Student: How does an antibody grip a surface where acidic and amide side chains lie right beside greasy leucines and isoleucines? That is the problem posed by this site on a CBS domain-containing protein from Actinomycetota.

The target sequence is: MKVKDIMTKRAVCIGPEASAQEAASKMRREKIGSLLVVNEEGKLLGIVTDRIIALDVAGKGLDPRQAKVNDFMEENIISISPEMDLAKAARLLEELEIRYLPVVRNDEVVGILSVSDIARFVQKFIDSIFVELTERVKKRERERR

The starting Fv is: VH: EVKLVESEGGLVQPGSSMKFSCTASGFSISEYWMAWVRQVPGKGLEWVANIGIARGKTDYLDSLKSRFIISRDNAKNILYLQMSSLKSEDTATYYCARWSPSSTTGYWGQGTTLTVSS VL: DIVMTQSQKFMSTSVGDRVSVTCKASQNVKYFLAWYQQKPGQSPKALIYSAFQRYSGVPDRFTGSGSGTDFTLTINNVQSEDLAYFCQQYYNGRSTFGGGTKLEIK

Folding the sequences together gives this model.
């Protein structure tokens, strides 16, 4: 099982020249807490989060209309290959205490892997087991008659 | 092709100033972390200064921050290191470097030698 | 500043051997660690970033492992060149390097 098999292929992104207000508005519209900062070619430049905006824009008293994403984004980012083993990526999420890992091929963002993506995969696997067990019970009950 | 070329080094006297440039090709320096790293022959590498992707975010080795200035010209794709009040301990090979944890490539220039001697 | 320690300055080995170069950080740097190779008279060459990910074009005989404070570069099939290996941390703020480990080929 590889990262590419369960990752979210549509990563929500923003440009480096966008304002903090534009970033926060996009997070609000998309109902997400983080955005990948990419250039016009789709290359990953950084990440911005609602926490970063709260602490580094609002907390510093900066004007969110003037503060630009490239001035306060997190630039030190761990990214992963879409070919990485899913178990290794899950351990990396846990060890870094982060909710998302950008997925990058040849410097271009191809997706994002989240704790939620992994949780949904595990839940689908568990649900499949219960469907199979339920069908076995129903078959036995039909055969008793 | 990614390439980093440092300007020619030199021999200068203590107290002098000097400016190194690093011409980048094959990529835009505005999109990558850029740094200057130095090495005295036979010794380890020392991080001199870096400039982040974000505008104006710089960091320096504490002992150098009063004398060294890193800057860049994004239009010309050139990274600079302005060095002032040079001392004999600044004698080293200086490398221009591109690095990023999100990049599949890491590049260093060939280095340029500064000698500070009476 | 975060101090990076490579406790072995020199390691003797033979062509074809497997060698492990270690690096210790004075505080937790998570996965923000890189490894470099340097030949005498040449600039450093990047091998590993994010502790375990190879740069493009780097052979798979180089393997990075570890996290936090303890890191290892494993070199399989050692070649007959006199090479040095350096670790670098880049966790929040100013980056620092280990002192280097030089392989001596017998």

Tutor: It has to pair the polar groups while covering the hydrocarbon. All structures and binding effects here are model predictions, so experiments could disagree. Numbering is sequential along each chain; HC and LC mark heavy- and light-chain residues, and unmarked residues belong to the target.

Student: The first mutant has HC K57R in CDR-H2 and HC T104E in CDR-H3, where neither original residue makes a steady contact. What happens?

Tutor: It is predicted to bind more tightly and becomes the parent sequence. HC R57 forms a salt bridge with E75 and hydrogen bonds to the backbone of D71, F72 and M73, while HC E104 only grazes D107. Arginine's broad, donor-rich tip plausibly suits this stretch, though the two changes are not separated.

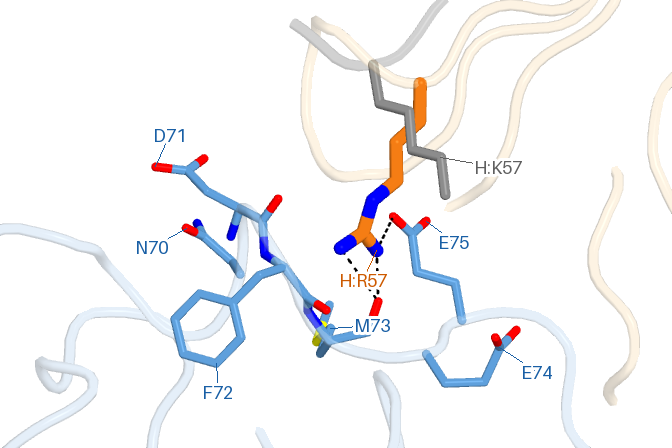
HC K57R is shown near target D71, F72, M73 and E75, with the old side chain gray, the new one orange and target residues blue. The close-ups each come from a single predicted structure, whose polar contacts are dashed; the text goes by what most predictions agree on, which may be fewer bonds.

Student: What about HC Y32L, HC R57G and LC F52H? HC Y32 in CDR-H1 rests on K43, HC R57 holds E75 and the nearby backbone, and LC F52 in CDR-L2 covers M84, K88 and L92.

Tutor: Predicted binding is much weaker, and no reliable pose emerges. Glycine cannot replace arginine's bonds, and histidine is more polar than phenylalanine, but any of the three changes could be responsible.

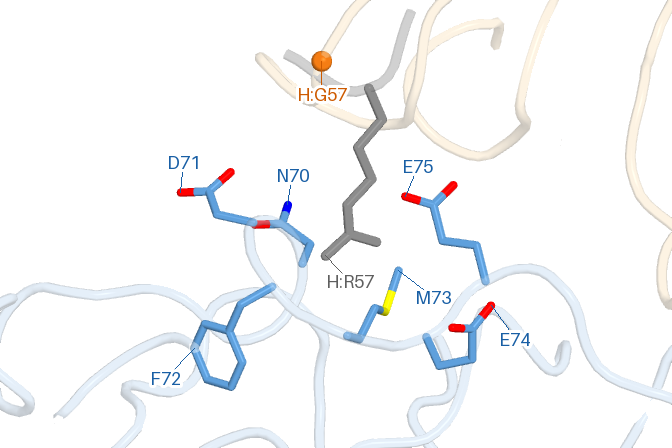
HC R57G, laid onto the parent's pose, is shown near target D71 to E75.

Student: And HC E104N with LC Y31W? The glutamate brushes D107; the CDR-L1 tyrosine lies against L92, E95 and L96 and hydrogen bonds to E95.

Tutor: The modelled interaction gets weaker. HC N104 has no steady partner. LC W31 keeps the packing and reaches I78, but the bond to E95 goes, as do those from HC W33 to E75 and HC R57 to F72. Extra nonpolar contact may not repay the lost hydrogen bonds.

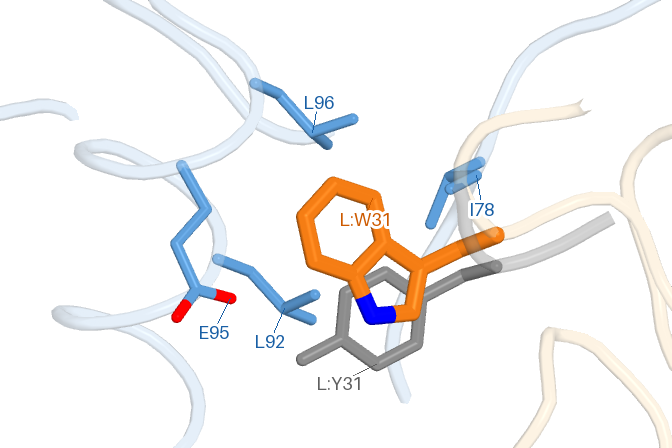
LC Y31W is shown with target I78, L92, E95 and L96.

Student: Suppose we take HC P101M and LC K30L. The CDR-H3 proline sits against N76, and the CDR-L1 lysine against L96.

Tutor: That is a poorer predicted binder. HC M101 meets I77 instead, and LC L30 touches E95 and L96. Their neighbours suffer: LC Y31 loses L96 and its bond to E95, and LC F32 loses N76. Perhaps the loops settle differently.

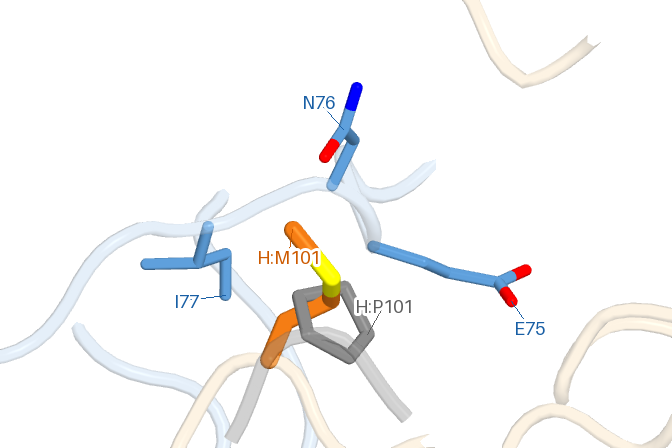
HC P101M is shown with target E75, N76 and I77.

Student: How about LC F32E with LC Y90R? The CDR-L1 phenylalanine covers N76 and I78, and the CDR-L3 tyrosine bonds to N76 through its backbone.

Tutor: The pair is predicted to be strongly deleterious, leaving no trustworthy pose. Replacing rings with charges beside the nonpolar I78 probably costs both packing and hydration.

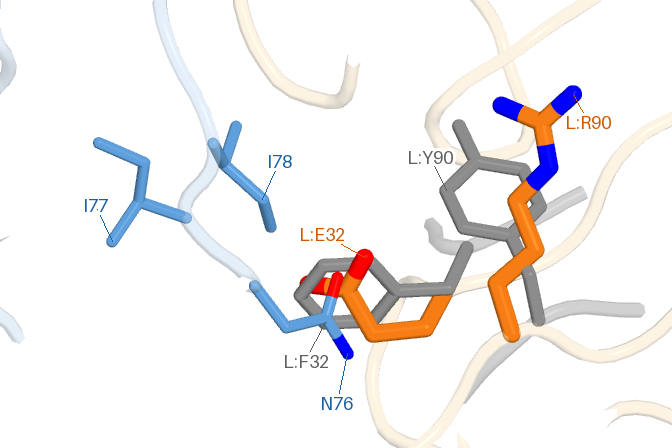
LC F32E and LC Y90R are shown with target N76, I77 and I78.

Student: What if HC R57K replaces the arginine that holds E75 and the D71 to M73 backbone, while HC S102I replaces a CDR-H3 serine with no steady contact?

Tutor: Together they are predicted to be neutral, so the parent sequence stays. HC K57 keeps only the bond to M73, while HC I102 gains contact with L44. A loss and a gain may be cancelling.

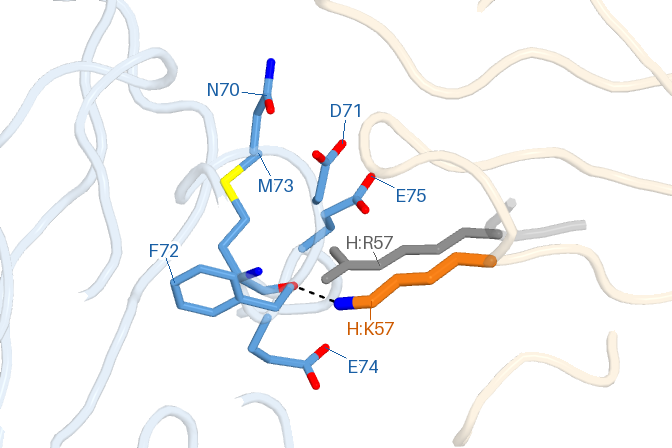
HC R57K is shown near target D71, F72, M73 and E75.

Student: Then HC S100Q and LC F32Y? The CDR-H3 serine has no steady partner, and the phenylalanine lies on N76 and I78.

Tutor: Predicted binding is stronger, and both changes enter the parent sequence. LC Y32 keeps the same ring contacts, HC Q100 lightly touches K43, L44, L45 and E75, and HC P101 slips off N76. Glutamine's longer reach may help, but these contacts don't clearly explain the gain.

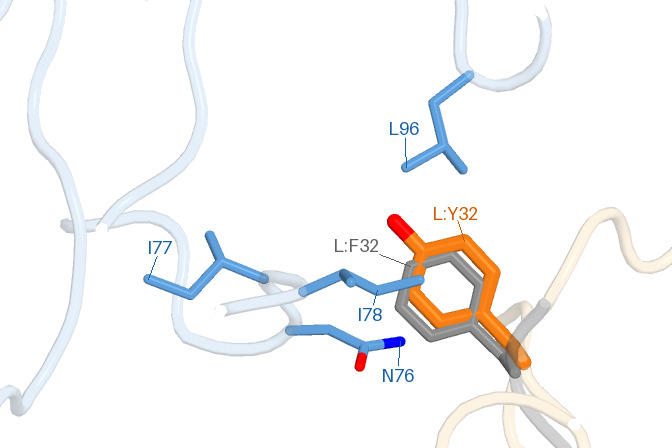
LC F32Y is shown with target N76, I77, I78 and L96.

Student: What about HC Y32I and LC Y32V? The HC tyrosine rests on K43, the LC one on N76 and I78.

Tutor: The modelled interaction gets far weaker, with no dependable pose. Short, branched side chains probably cannot supply the reach and flat face of a ring, although we cannot tell which site matters more.

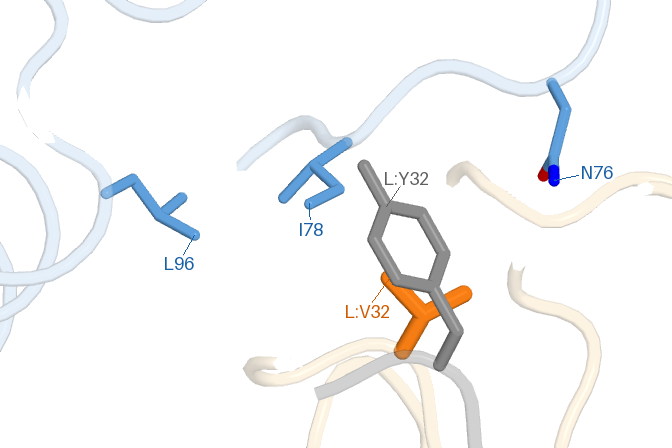
LC Y32V is shown with target N76, I78 and L96.

Student: Consider HC I53V and HC S102L. The CDR-H2 isoleucine touches L45, M73 and E75, also bonding to E75 through its backbone. In this parent, the serine hydrogen bonds to D107.

Tutor: This mutant is predicted to bind much more weakly. HC V53 keeps M73 and the backbone bond but no longer reaches L45. HC L102 trades the D107 bond for L44, L45 and I77, while HC E31 loses packing on N39 and L45, and HC W33 on N76. Since isoleucine at HC 102 was tolerated in an earlier pairing, I suspect the shortened valine or leucine's particular shape.

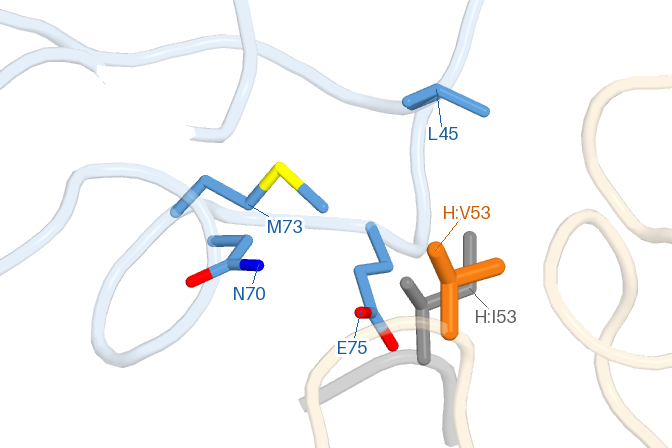
HC I53V is shown with target L45, N70, M73 and E75.

Student: And HC R57N with LC Y32L? The arginine bonds to E75 and the F72 and M73 backbone; the tyrosine covers N76 and I78.

Tutor: It is a far poorer predicted binder, and its placement is too uncertain to read contacts from. Asparagine lacks arginine's length and charge, and leucine lacks the ring, so both halves of the interface may suffer.

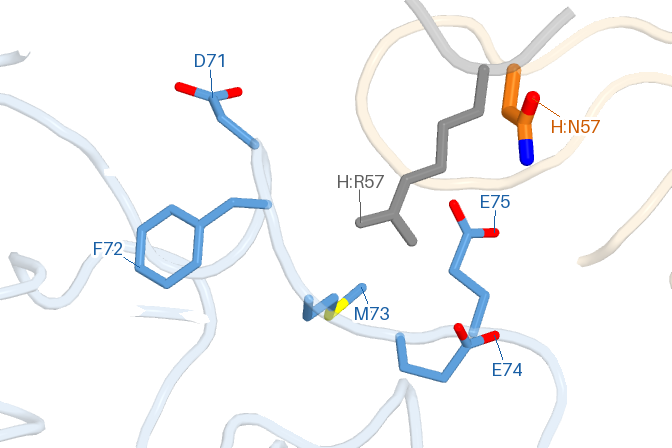
HC R57N is shown near target D71 to E75.

Student: What happens when HC R57K, at that same E75 and backbone contact, accompanies LC S50G? This CDR-L2 serine just skims I78.

Tutor: Predicted binding is much weaker. HC K57 again keeps only M73, and LC G50 has no steady contact. New contacts appear elsewhere, including HC Y32 with D107, without rescuing it. Lysine was tolerated alongside HC S102I, so either that change compensated or glycine loosens CDR-L2 here.

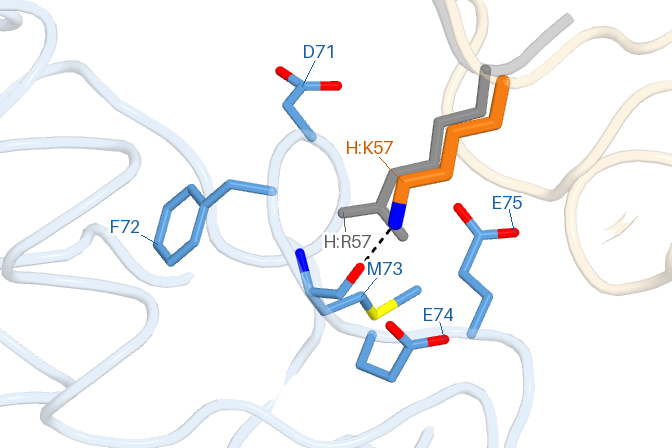
HC R57K is shown with target F72, M73, E74 and E75.

Student: Take LC K30R, LC F52M and LC Y90F. The lysine touches L96, the phenylalanine spans M84, K88 and L92, and the tyrosine's backbone bonds to N76.

Tutor: The combination is predicted to be strongly deleterious. LC R30 adds a bond to the L96 backbone and LC F90 keeps the N76 bond, but LC M52 touches only L92. HC I53 also loses L45, despite some new bonds elsewhere. The reduced coverage at LC 52 is a plausible, unisolated cause.

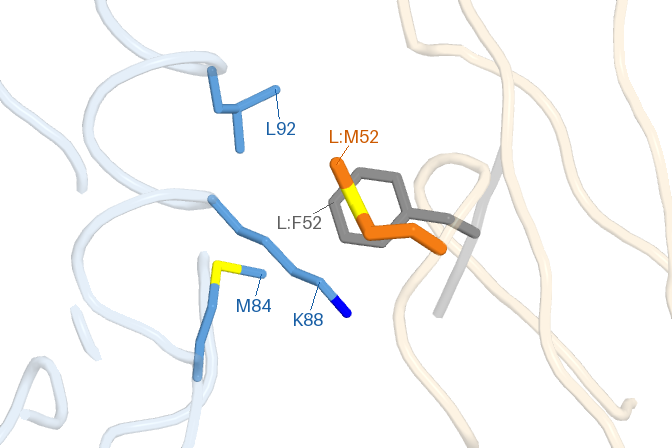
LC F52M is shown with target M84, K88 and L92.

Student: How do HC Y32D, HC S102Q and HC S103G fare? The tyrosine lies on K43, HC S102 bonds to D107, and HC S103 grazes N106 and D107.

Tutor: The modelled interaction gets much weaker. HC D32 does form a salt bridge with K43, but HC Q102 makes only glancing contacts, HC G103 has no steady ones, and HC R98 ends up near the like-charged K43. An exposed salt bridge may be poor payment for the ring and the D107 bond.

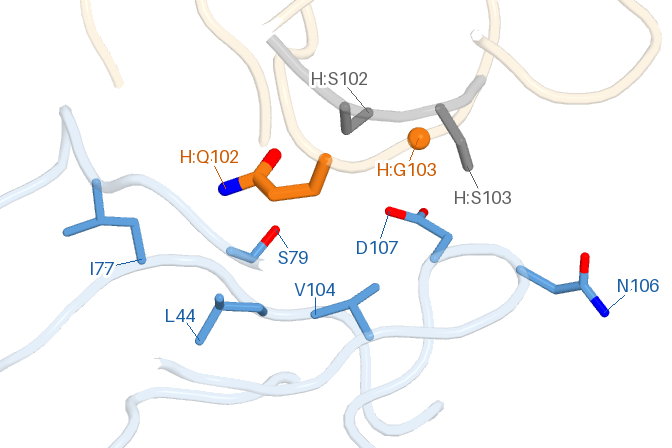
HC S102Q and HC S103G are shown with target L44, I77, S79, V104, N106 and D107.

Student: What of HC G52R, HC G106N and LC Y55F? HC G52 in CDR-H2 is in faint contact with E75; the other two, in CDR-H3 and CDR-L2, have no steady partner.

Tutor: This mutant is predicted to bind more tightly, and all three changes join the parent sequence. HC R52 lies against E75, while HC N106 and LC F55 stay out of contact. HC Q100 now bonds to K43, HC E104 bonds to the backbone of target N106, and HC P101 returns to N76, though HC E31 leaves L45 and HC I53 packs less on E75. Positive charge near E75 may help, as may a resettled CDR-H3.

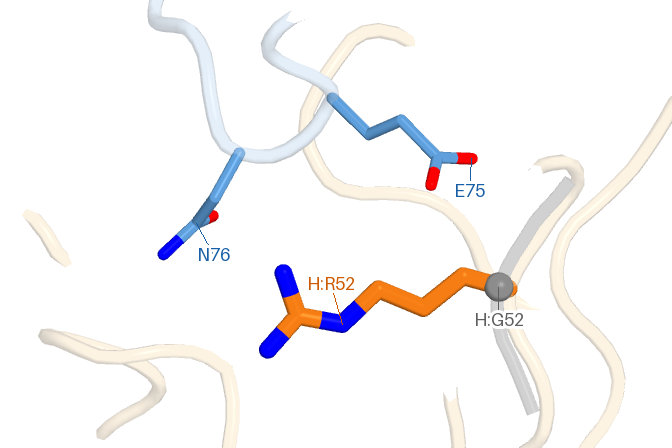
HC G52R is shown with target E75 and N76.

Student: And HC R52K with HC R55H, both in CDR-H2? The first arginine lies against E75, and the second skims N70 and D71.

Tutor: Predicted binding is essentially unchanged, and the parent sequence stays. HC K52 only brushes E75, and HC H55 brushes D71. Apparently neither position strictly needs arginine.

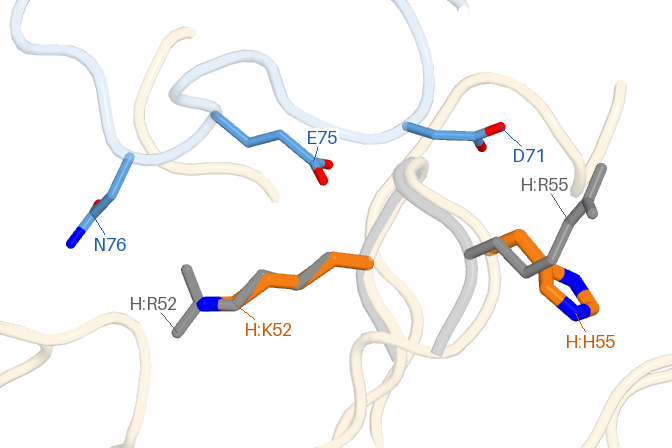
HC R55H and HC R52K are shown with target D71, E75 and N76.

Student: What about HC G56N in CDR-H2 and LC V29I in CDR-L1, where neither residue steadily touches the target?

Tutor: They are predicted to be neutral and are not kept. Neither new side chain finds a partner, which probably explains it.

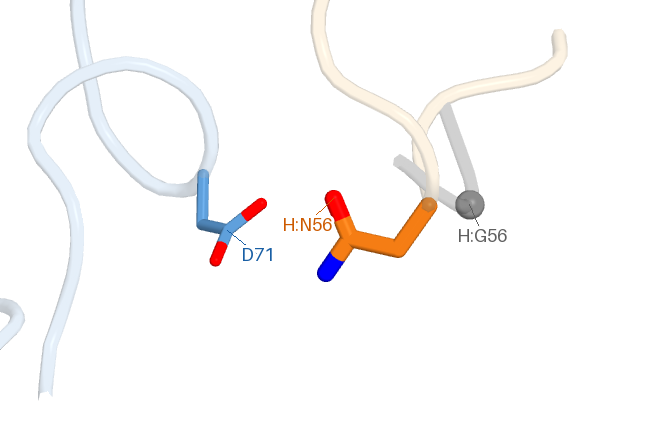
HC G56N is shown with target D71.

Student: So which design comes out best?

Tutor: The one carrying HC G52R, HC K57R, HC S100Q, HC T104E, HC G106N, LC F32Y and LC Y55F. It is a far better predicted binder than the start, with a confidently modelled interface.

Its sequence is: VH: EVKLVESEGGLVQPGSSMKFSCTASGFSISEYWMAWVRQVPGKGLEWVANIRIARGRTDYLDSLKSRFIISRDNAKNILYLQMSSLKSEDTATYYCARWQPSSETNYWGQGTTLTVSS VL: DIVMTQSQKFMSTSVGDRVSVTCKASQNVKYYLAWYQQKPGQSPKALIYSAFQRFSGVPDRFTGSGSGTDFTLTINNVQSEDLAYFCQQYYNGRSTFGGGTKLEIK

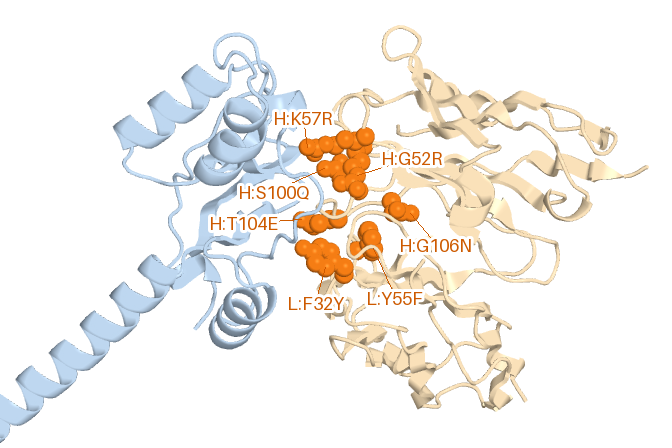
The whole final complex is shown with the target pale blue, the binder pale orange and the side chains that differ from the start as orange spheres.

Student: What does this target want from a binder?

Tutor: The predictions favor surrounding E75 with hydrogen-bond donors and positive charge: HC W33, the backbone of HC I53 and HC A54, arginine at HC 57, and possibly a long basic residue at HC 52. Isoleucine at HC 53 reaches both L45 and M73. Polar CDR-H3 side chains, HC Q100, HC S103 and HC E104, meet K43, D107 and the N106 backbone.

They also favor aromatic rings: HC Y32 on K43, LC Y32 on N76 and I78, LC F52 across M84, K88 and L92, and LC Y31 on L92 with its hydroxyl available to E95.

Because the changes came in groups, these preferences are inferences. Still, the predictions argue against swapping those rings for small, flexible or charged side chains, shortening HC 53 or HC 57, and adding nonpolar bulk at the expense of existing hydrogen bonds.